Substitutions in a nanobody against a Campylobacter type II secretion system protein

Target sequence: MNFNDILAGLGYTPNDALVDQAKRILSNADLDDAKISHILALNEKLKVFSGFVAMSNSEDVFKIKCESASKEDKDGFNDLVKEWASKYRFKVKKLDGKETYYVLGWE

Starting nanobody, numbered sequentially: QVQLVESGGGLVQAGGSLRLSCAASGRTFRIYTMAWFRQAPGKEREFVAAVTNDGSTEYADSVKGRFTISRDNAKNTVFLQMNSLKPEDTAVYYCAAELLLRGGGSDFSEAYWGQGTQVTVSS

Folding the sequences together gives this model.
Amino acid sequence: MNFNDILAGLGYTPNDALVDQAKRILSNADLDDAKISHILALNEKLKVFSGFVAMSNSEDVFKIKCESASKEDKDGFNDLVKEWASKYRFKVKKLDGKETYYVLGWE
Amino acid sequence: QVQLVESGGGLVQAGGSLRLSCAASGRTFRIYTMAWFRQAPGKEREFVAAVTNDGSTEYADSVKGRFTISRDNAKNTVFLQMNSLKPEDTAVYYCAAELLLRGGGSDFSEAYWGQGTQVTVSS
Repeated sequence: MNFNDILAGLGYTPNDALVDQAKRILSNADLDDAKISHILALNEKLKVFSGFVAMSNSEDVFKIKCESASKEDKDGFNDLVKEWASKYRFKVKKLDGKETYYVLGWE
Repeated sequence: QVQLVESGGGLVQAGGSLRLSCAASGRTFRIYTMAWFRQAPGKEREFVAAVTNDGSTEYADSVKGRFTISRDNAKNTVFLQMNSLKPEDTAVYYCAAELLLRGGGSDFSEAYWGQGTQVTVSS
């Protein structure tokens, strides 16, 4: 899977800077094609809870964020991220006070 | 982790009906895509029907119009209503739960599975 396809799957219009950022993120978390496939599938499923996967603006990591104010959506979002991380063995960190997780790697 | 237990199988005459149930454990049932598969002796397991967490459904061509999948998230249960049964429907029916579909509706390679329930349709 090439970086243009990864970026498009996350909703970006690819360019050289975004490709460079994606390369750093994949290397930093040691993400192979199988792990990227799981992240792209998560991004799609998150839509039902107004959630998404994006590249962080402040660190070379993927973040998983929910933008809904709804308790039902937030609960579903958190359940999905926790179950996803457990099932596929991703290492995530939830940011204090935010409906946001960083993807740090995998086990 | 999700544990799945099927019930409702049995012996029925051709043209008859059965309703299968699958009880799921765990608080996260609502985020899973649920499906039924079946396996006849000497054959590979085949997809029957699926229902996503948002309620979208998919059916194998061989059961369309005869089988209906549904789910009750409050009771952590998925159902398969099987009407107009044929001897060809004889199989062990398995309930499956998949968190992420990375292919078509039949790609349950990372699913949790039940133990199965026997359905036998006599002619």

All structures and binding outcomes here are computed predictions, and none comes from an assay.

Problem: Binder Ile31, in CDR1, hydrogen-bonds through its backbone to target Lys45 and contacts Phe49, Asp79, Leu80 and Glu83. Binder Asn53, in CDR2, grazes target Lys45, Val48 and Phe49. Is changing isoleucine 31 to valine and asparagine 53 to tyrosine likely to make the binder stickier?

Solution: No, likely far less sticky. The variant has no reliable predicted placement, so contacts cannot explain the drop. The starting design remains the parent sequence, the best so far, on which each variant is built.

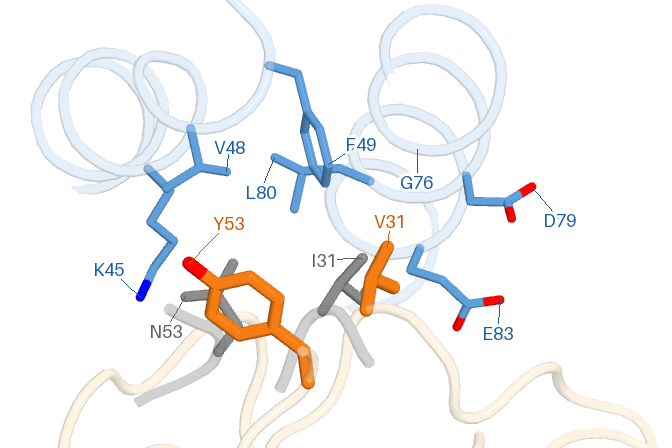
Isoleucine 31 to valine and asparagine 53 to tyrosine near target Lys45 and Phe49, with old side chains gray, new ones orange and target residues blue. Dashes in these pictures mark polar contacts in a single prediction; only those that persist from model to model count as bonds in the text.

Problem: In CDR1, Arg30 forms a salt bridge with target Asp79, and Thr33 brushes target Lys45. If arginine 30 went to valine and threonine 33 to aspartate, would binding suffer?

Solution: Yes, predicted binding would suffer greatly. Asp33 pairs with target Lys45, but Val30 gives up its salt bridge and only skims target Phe49. That exchange alone does not explain so large a fall.

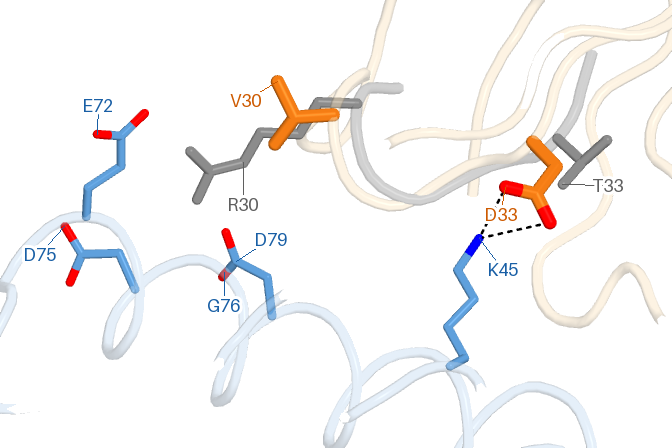
Arginine 30 to valine and threonine 33 to aspartate, with target Lys45 and Asp79.

Problem: Binder Asn53 sits at the interface edge, and Gly105, in CDR3, makes no lasting contact. Good or bad for binding: asparagine 53 to valine with glycine 105 to leucine?

Solution: Neither good nor bad, by prediction, and the parent sequence stays. Val53 still grazes target Lys45, Val48 and Phe49, while Leu105 finds no steady partner, so both probably contribute little.

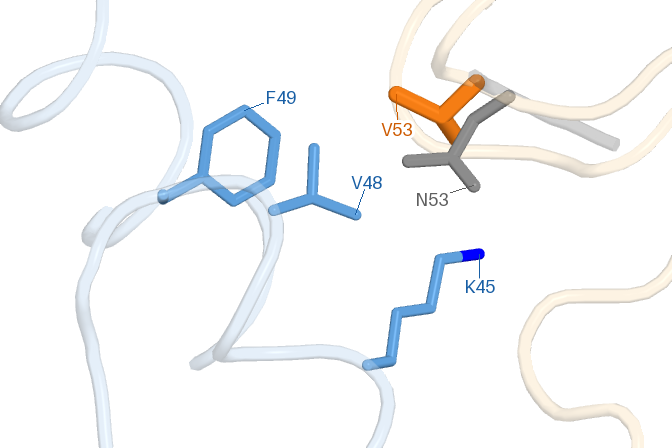
Asparagine 53 to valine beside target Lys45, Val48 and Phe49.

Problem: In CDR3, Leu99 makes a backbone hydrogen bond to target Lys45 and rests against Leu80, Glu83, Trp84 and Lys87. Binder Tyr112 also meets target Lys87. Are leucine 99 to serine and tyrosine 112 to phenylalanine likely to add stickiness?

Solution: No, likely much less sticky, with no dependable placement. Small, polar serine may fit this largely hydrophobic site poorly, though either substitution could be responsible.

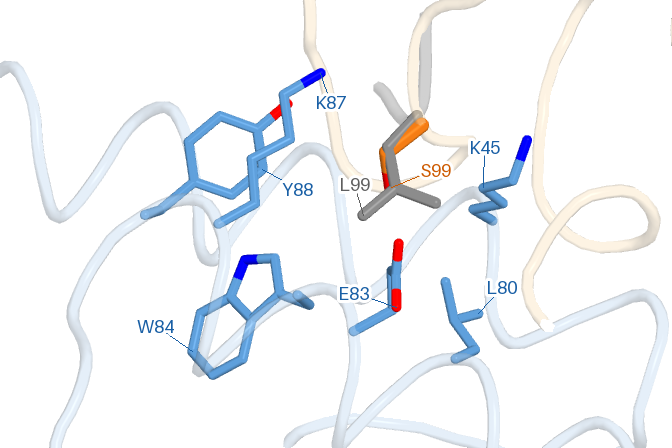
Leucine 99 to serine, overlaid on the parent's pose, near target Leu80 and Trp84.

Problem: In CDR3, Leu100 nestles among target His38, Ala41, Leu42, Lys45, Trp84 and Tyr88, while Arg102 lies against target Ser37 and His38. Would binding suffer from leucine 100 to methionine with arginine 102 to glutamine?

Solution: Yes, it is predicted to suffer severely, and the binding position becomes uncertain. Methionine is hydrophobic too, so the site may depend on leucine's branched shape.

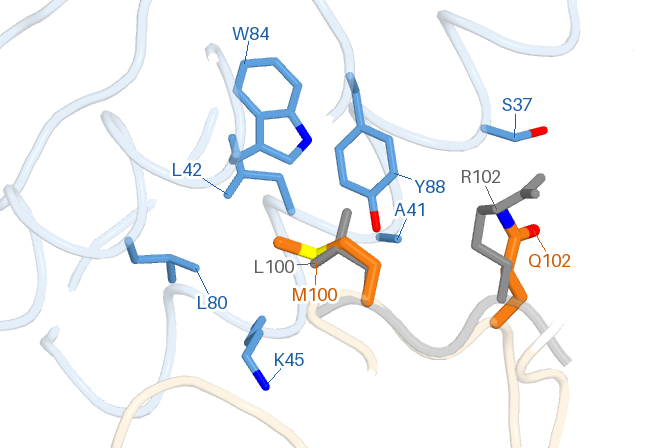
Leucine 100 to methionine and arginine 102 to glutamine, with target Ser37, Leu42 and Trp84.

Problem: Binder Leu100 and Arg102 both touch target His38. Good or bad for binding: leucine 100 to valine with arginine 102 to proline?

Solution: Very bad, as modelled, with no trustworthy placement. Valine may be too short for leucine's site, and proline may distort the loop.

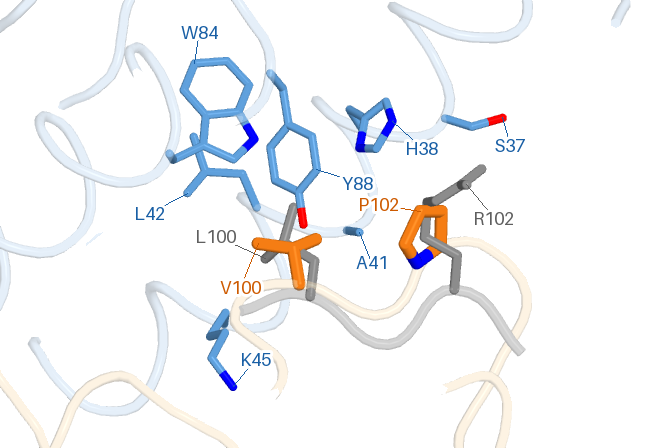
Leucine 100 to valine and arginine 102 to proline near target His38, Ala41 and Trp84.

Problem: Thr28, in CDR1, touches target Asp79, and binder Arg102 meets target Ser37 and His38. Are threonine 28 to histidine and arginine 102 to histidine likely to make a stickier binder?

Solution: No, likely less sticky. Both keep their neighbors, and His102 adds a hydrogen bond to target Ser37, although binder Glu110 loses contact with target Tyr88. These shifts offer no clear explanation.

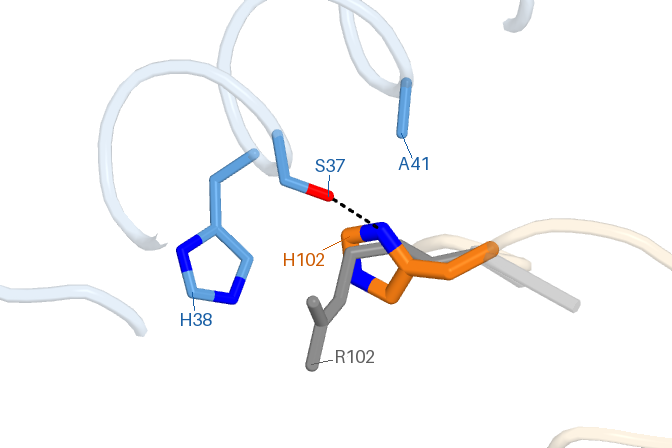
Arginine 102 to histidine beside target Ser37, His38 and Ala41.

Problem: Binder Thr28 contacts target Asp79, while Tyr32, also in CDR1, leans on and hydrogen-bonds to target Glu83. If threonine 28 became isoleucine and tyrosine 32 became arginine, would binding suffer?

Solution: Yes, computed binding would suffer badly, with no convincing placement. Arginine could in principle pair with glutamate, but may not reproduce the geometry of tyrosine's ring and hydroxyl.

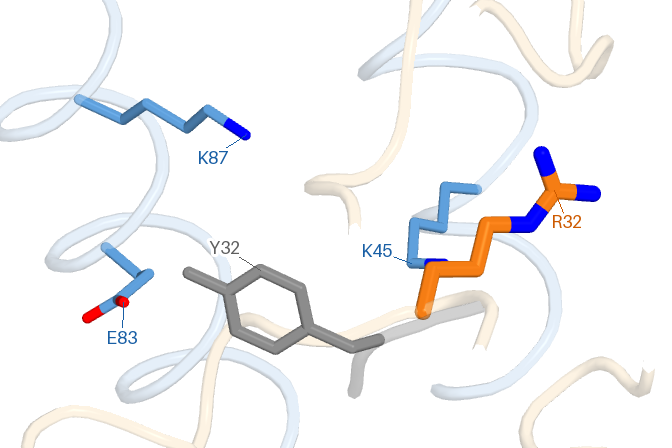
Tyrosine 32 to arginine, overlaid on the parent's pose, near target Glu83 and Lys87.

Problem: Binder Tyr32 bonds to target Glu83, and binder Leu99 lies against target Leu80 and Trp84. Good or bad for binding: tyrosine 32 to phenylalanine with leucine 99 to phenylalanine?

Solution: Very bad in the prediction, which cannot place the variant reliably. Phe32 lacks the hydrogen-bonding hydroxyl, and Phe99 may be too bulky.

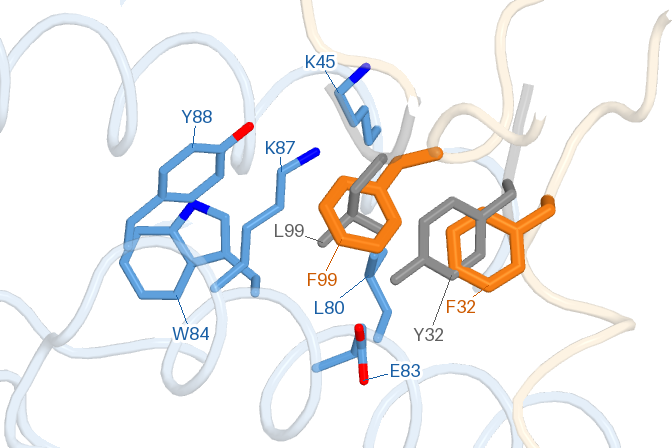
Tyrosine 32 and leucine 99, each to phenylalanine, with target Leu80, Glu83 and Trp84.

Problem: Binder Asn53 grazes target Lys45, and binder Leu99 bonds to it through the backbone. Is pairing asparagine 53 to tyrosine with leucine 99 to methionine likely to increase stickiness?

Solution: No, likely far less sticky, and the placement is again uncertain. Three different replacements for Leu99 now accompany large drops, suggesting a close fit, though none is tested alone.

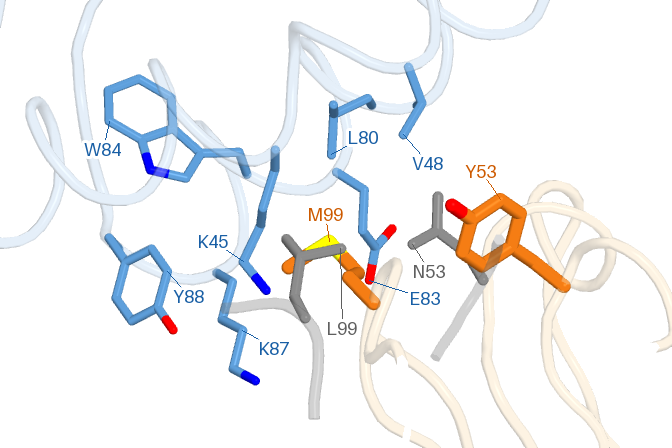
Asparagine 53 to tyrosine and leucine 99 to methionine near target Lys45, Val48 and Trp84.

Problem: Binder Ile31 contacts target Lys45, Phe49, Asp79, Leu80 and Glu83, and binder Arg102 touches target Ser37 and His38. Would binding suffer with isoleucine 31 to valine and arginine 102 to phenylalanine?

Solution: No, predicted binding would actually improve, and this becomes the parent sequence. Val31 keeps its backbone bond but leaves the target's two acidic residues for Val48 and closer contact with Lys45. Phe102 adds target Ala41, and binder Arg27 gains a salt bridge with target Asp75, while binder Glu98 loses its hydrogen bond to target Tyr88. The binder seems to reseat with better-matched hydrophobic contacts. Val31 also appears in the first variant, so its effect may depend on its partner.

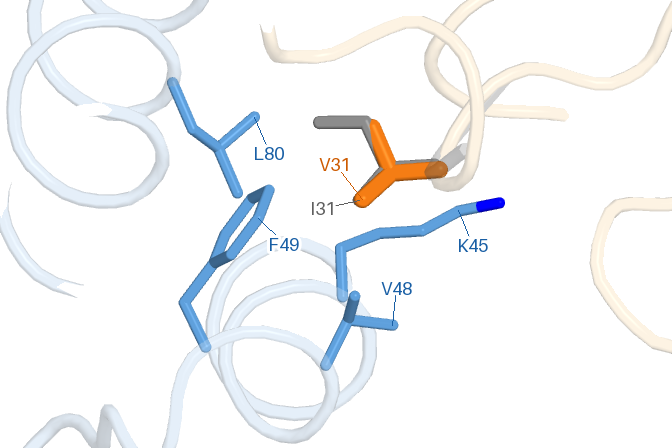
Isoleucine 31 to valine, with the earlier binder overlaid on the variant's pose, near target Lys45, Val48, Phe49 and Leu80.

Problem: Binder Thr28 now touches target Asp79 and Leu80 and hydrogen-bonds to Glu83, while binder Tyr112 just reaches target Lys87. Good or bad for binding: threonine 28 to serine with tyrosine 112 to proline?

Solution: Very bad, by prediction, with no settled placement. Serine keeps the hydroxyl but loses a methyl group useful for packing, and proline may disturb the base of CDR3.

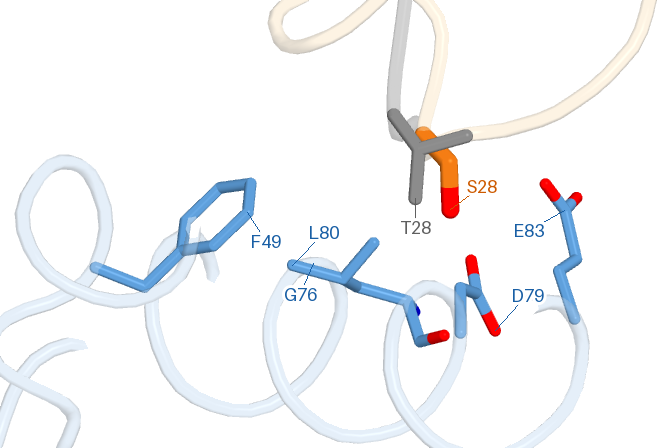
Threonine 28 to serine beside target Asp79, Leu80 and Glu83.

Problem: Binder Arg30 now contacts target Val48 and Phe49, bonds to the Val48 backbone and forms a salt bridge with Asp73. Binder Asn53 hydrogen-bonds to target Lys45. Are arginine 30 to valine and asparagine 53 to serine likely to make the binder stickier?

Solution: Yes, likely stickier, and both enter the parent sequence. The polar bonds disappear: Val30 simply rests on target Val48 and Phe49, and Ser53 skims Lys45. Valine may suit this hydrophobic patch, which it scarcely reaches in the second variant, but the contacts do not fully explain the gain.

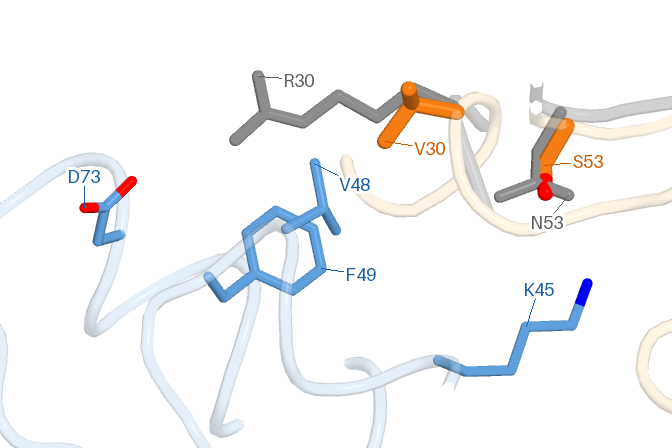
Arginine 30 to valine and asparagine 53 to serine, with target Lys45, Val48, Phe49 and Asp73.

Problem: Binder Val30 covers target Val48 and Phe49, and binder Tyr32 bonds to target Glu83. If valine 30 went to proline and tyrosine 32 to asparagine, would binding suffer?

Solution: Yes, modelled binding would suffer heavily, with no reliable placement. Asparagine is probably too short to stand in for tyrosine, and proline may reshape CDR1.

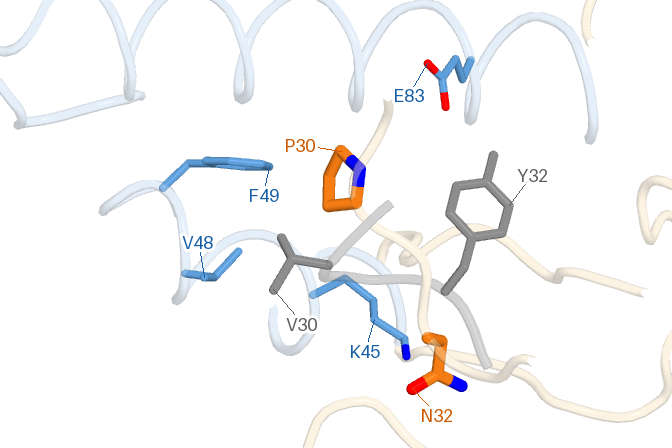
Valine 30 to proline and tyrosine 32 to asparagine, overlaid on the parent's pose, near target Phe49 and Glu83.

Problem: Binder Leu100 contacts target His38, Ala41, Lys45 and Tyr88, with a backbone bond to the last, and binder Tyr112 brushes target Lys87. Good or bad for binding: leucine 100 to phenylalanine with tyrosine 112 to tryptophan?

Solution: Bad, as computed. Phe100 adds target Leu42 and Trp84 but loses the backbone bond, and Trp112 leans on Lys87. Binder Glu98 loses its salt bridge with that lysine, so the larger rings may displace useful interactions.

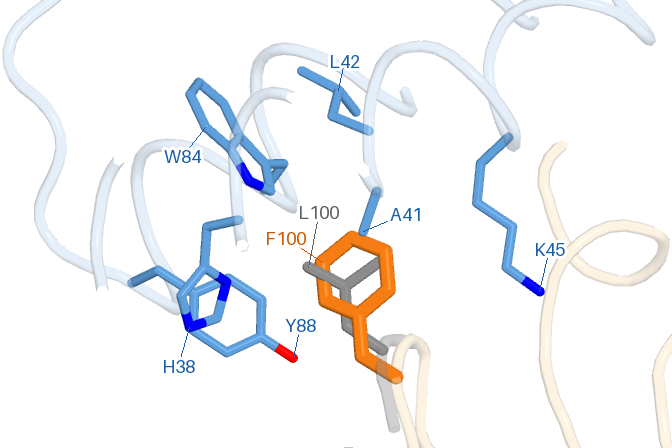
Leucine 100 to phenylalanine among target His38, Leu42, Trp84 and Tyr88.

Problem: Binder Thr33 and Ser53 each make only glancing contact with target Lys45. Are threonine 33 to aspartate and serine 53 to tyrosine likely to add stickiness?

Solution: Yes, likely stickier, giving a new parent sequence. Asp33 forms a salt bridge with target Lys45, Tyr53 lies against Lys45 and Val48, and binder Leu99 regains its backbone bond to the lysine. Aspartate plausibly complements the lysine's charge while the ring covers its hydrocarbon stem. Both substitutions occur in poorer variants earlier, so context evidently matters.

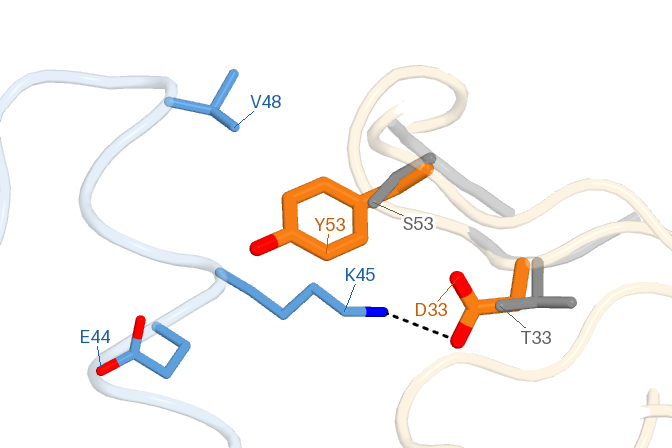
Threonine 33 to aspartate and serine 53 to tyrosine near target Glu44, Lys45 and Val48.

Problem: Binder Tyr32 bonds to target Glu83, and binder Asp33 pairs with target Lys45. Would binding suffer from tyrosine 32 to valine with aspartate 33 to leucine?

Solution: Yes, it is expected to suffer greatly, and the placement becomes unreliable. Neither hydrocarbon side chain can replace the polar bond, a likely cause.

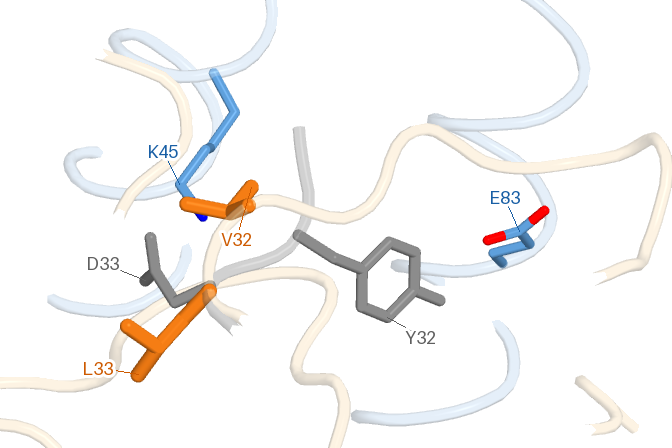
Tyrosine 32 to valine and aspartate 33 to leucine, overlaid on the parent's pose, with target Lys45 and Glu83.

Problem: Binder Val31 contacts target Lys45, Val48, Phe49 and Leu80, and binder Leu100 meets target His38, Ala41, Trp84 and Tyr88. Good or bad for binding: valine 31 to methionine with leucine 100 to phenylalanine?

Solution: Very bad, by prediction. Met31 trades target Val48 for Asp79, Phe100 again lacks the backbone bond to target Tyr88, and binder Val30 leaves target Val48 and Phe49. The added bulk probably pushes CDR1 off its hydrophobic patch.

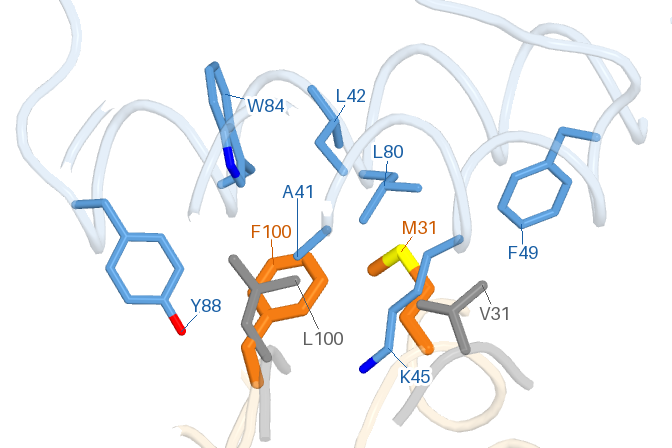
Valine 31 to methionine and leucine 100 to phenylalanine near target Phe49, Leu80, Trp84 and Tyr88.

Problem: Binder Val31 sits against target Lys45, Val48, Phe49 and Leu80, and binder Phe102 against target Ser37, His38 and Ala41. Are valine 31 to isoleucine and phenylalanine 102 to arginine, both starting residues, likely to make the binder stickier?

Solution: No, likely much less sticky. Ile31 shifts back to target Asp79 and Glu83, Arg102 bonds to target Ser37 but leaves His38, and binder Arg27 loses its salt bridge with target Asp75. This supports the earlier reseating without showing which substitution drives it.

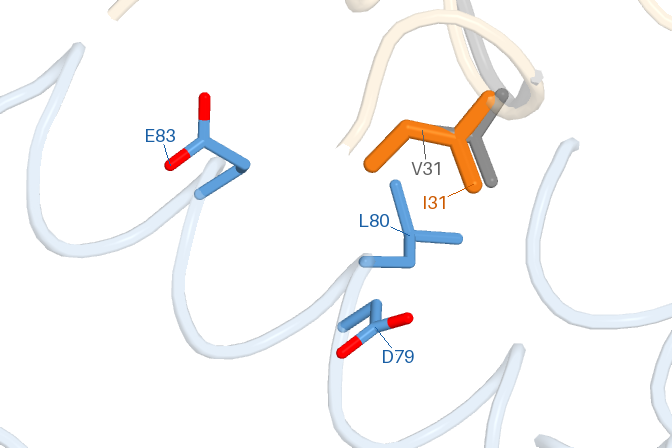
Valine 31 to isoleucine, with the earlier binder overlaid on the variant's pose, beside target Asp79, Leu80 and Glu83.

The best design overall carries Val30, Val31, Asp33, Tyr53 and Phe102. It is predicted to bind far better than the start, with a confidently modelled interface.

Final sequence: QVQLVESGGGLVQAGGSLRLSCAASGRTFVVYDMAWFRQAPGKEREFVAAVTYDGSTEYADSVKGRFTISRDNAKNTVFLQMNSLKPEDTAVYYCAAELLLFGGGSDFSEAYWGQGTQVTVSS

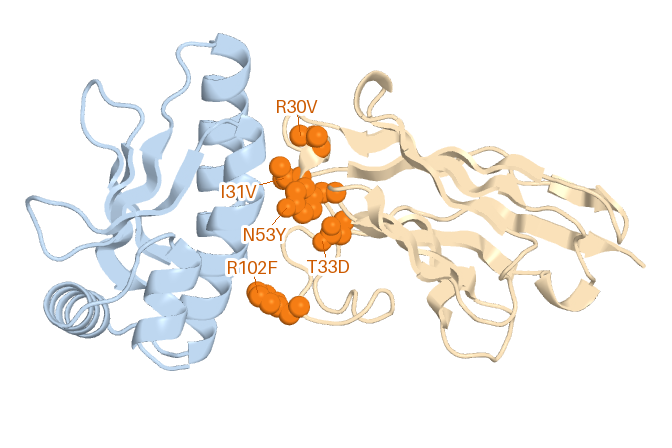
The final complex, with the target pale blue, the binder pale orange and side chains that differ from the start as orange spheres.

On this helical target surface, the predictions favor compact valines at binder positions 30 and 31 against target Val48 and Phe49, with Asp33 and Tyr53 engaging target Lys45. In CDR3, they favor leucines at 99 and 100 against target Trp84 and Tyr88, and phenylalanine at 102 over target Ser37, His38 and Ala41. Polar anchors complete the interface: binder Arg27 with target Asp75 and Asp79, binder Thr28 and Tyr32 with target Glu83, and binder Glu98 with target Lys87.

The predictions disfavor extra bulk at 31, the loop prolines tried, and every tested replacement of binder Thr28, Tyr32, Leu99, Leu100 or Tyr112. Because substitutions come in pairs, these preferences for single positions remain inferences.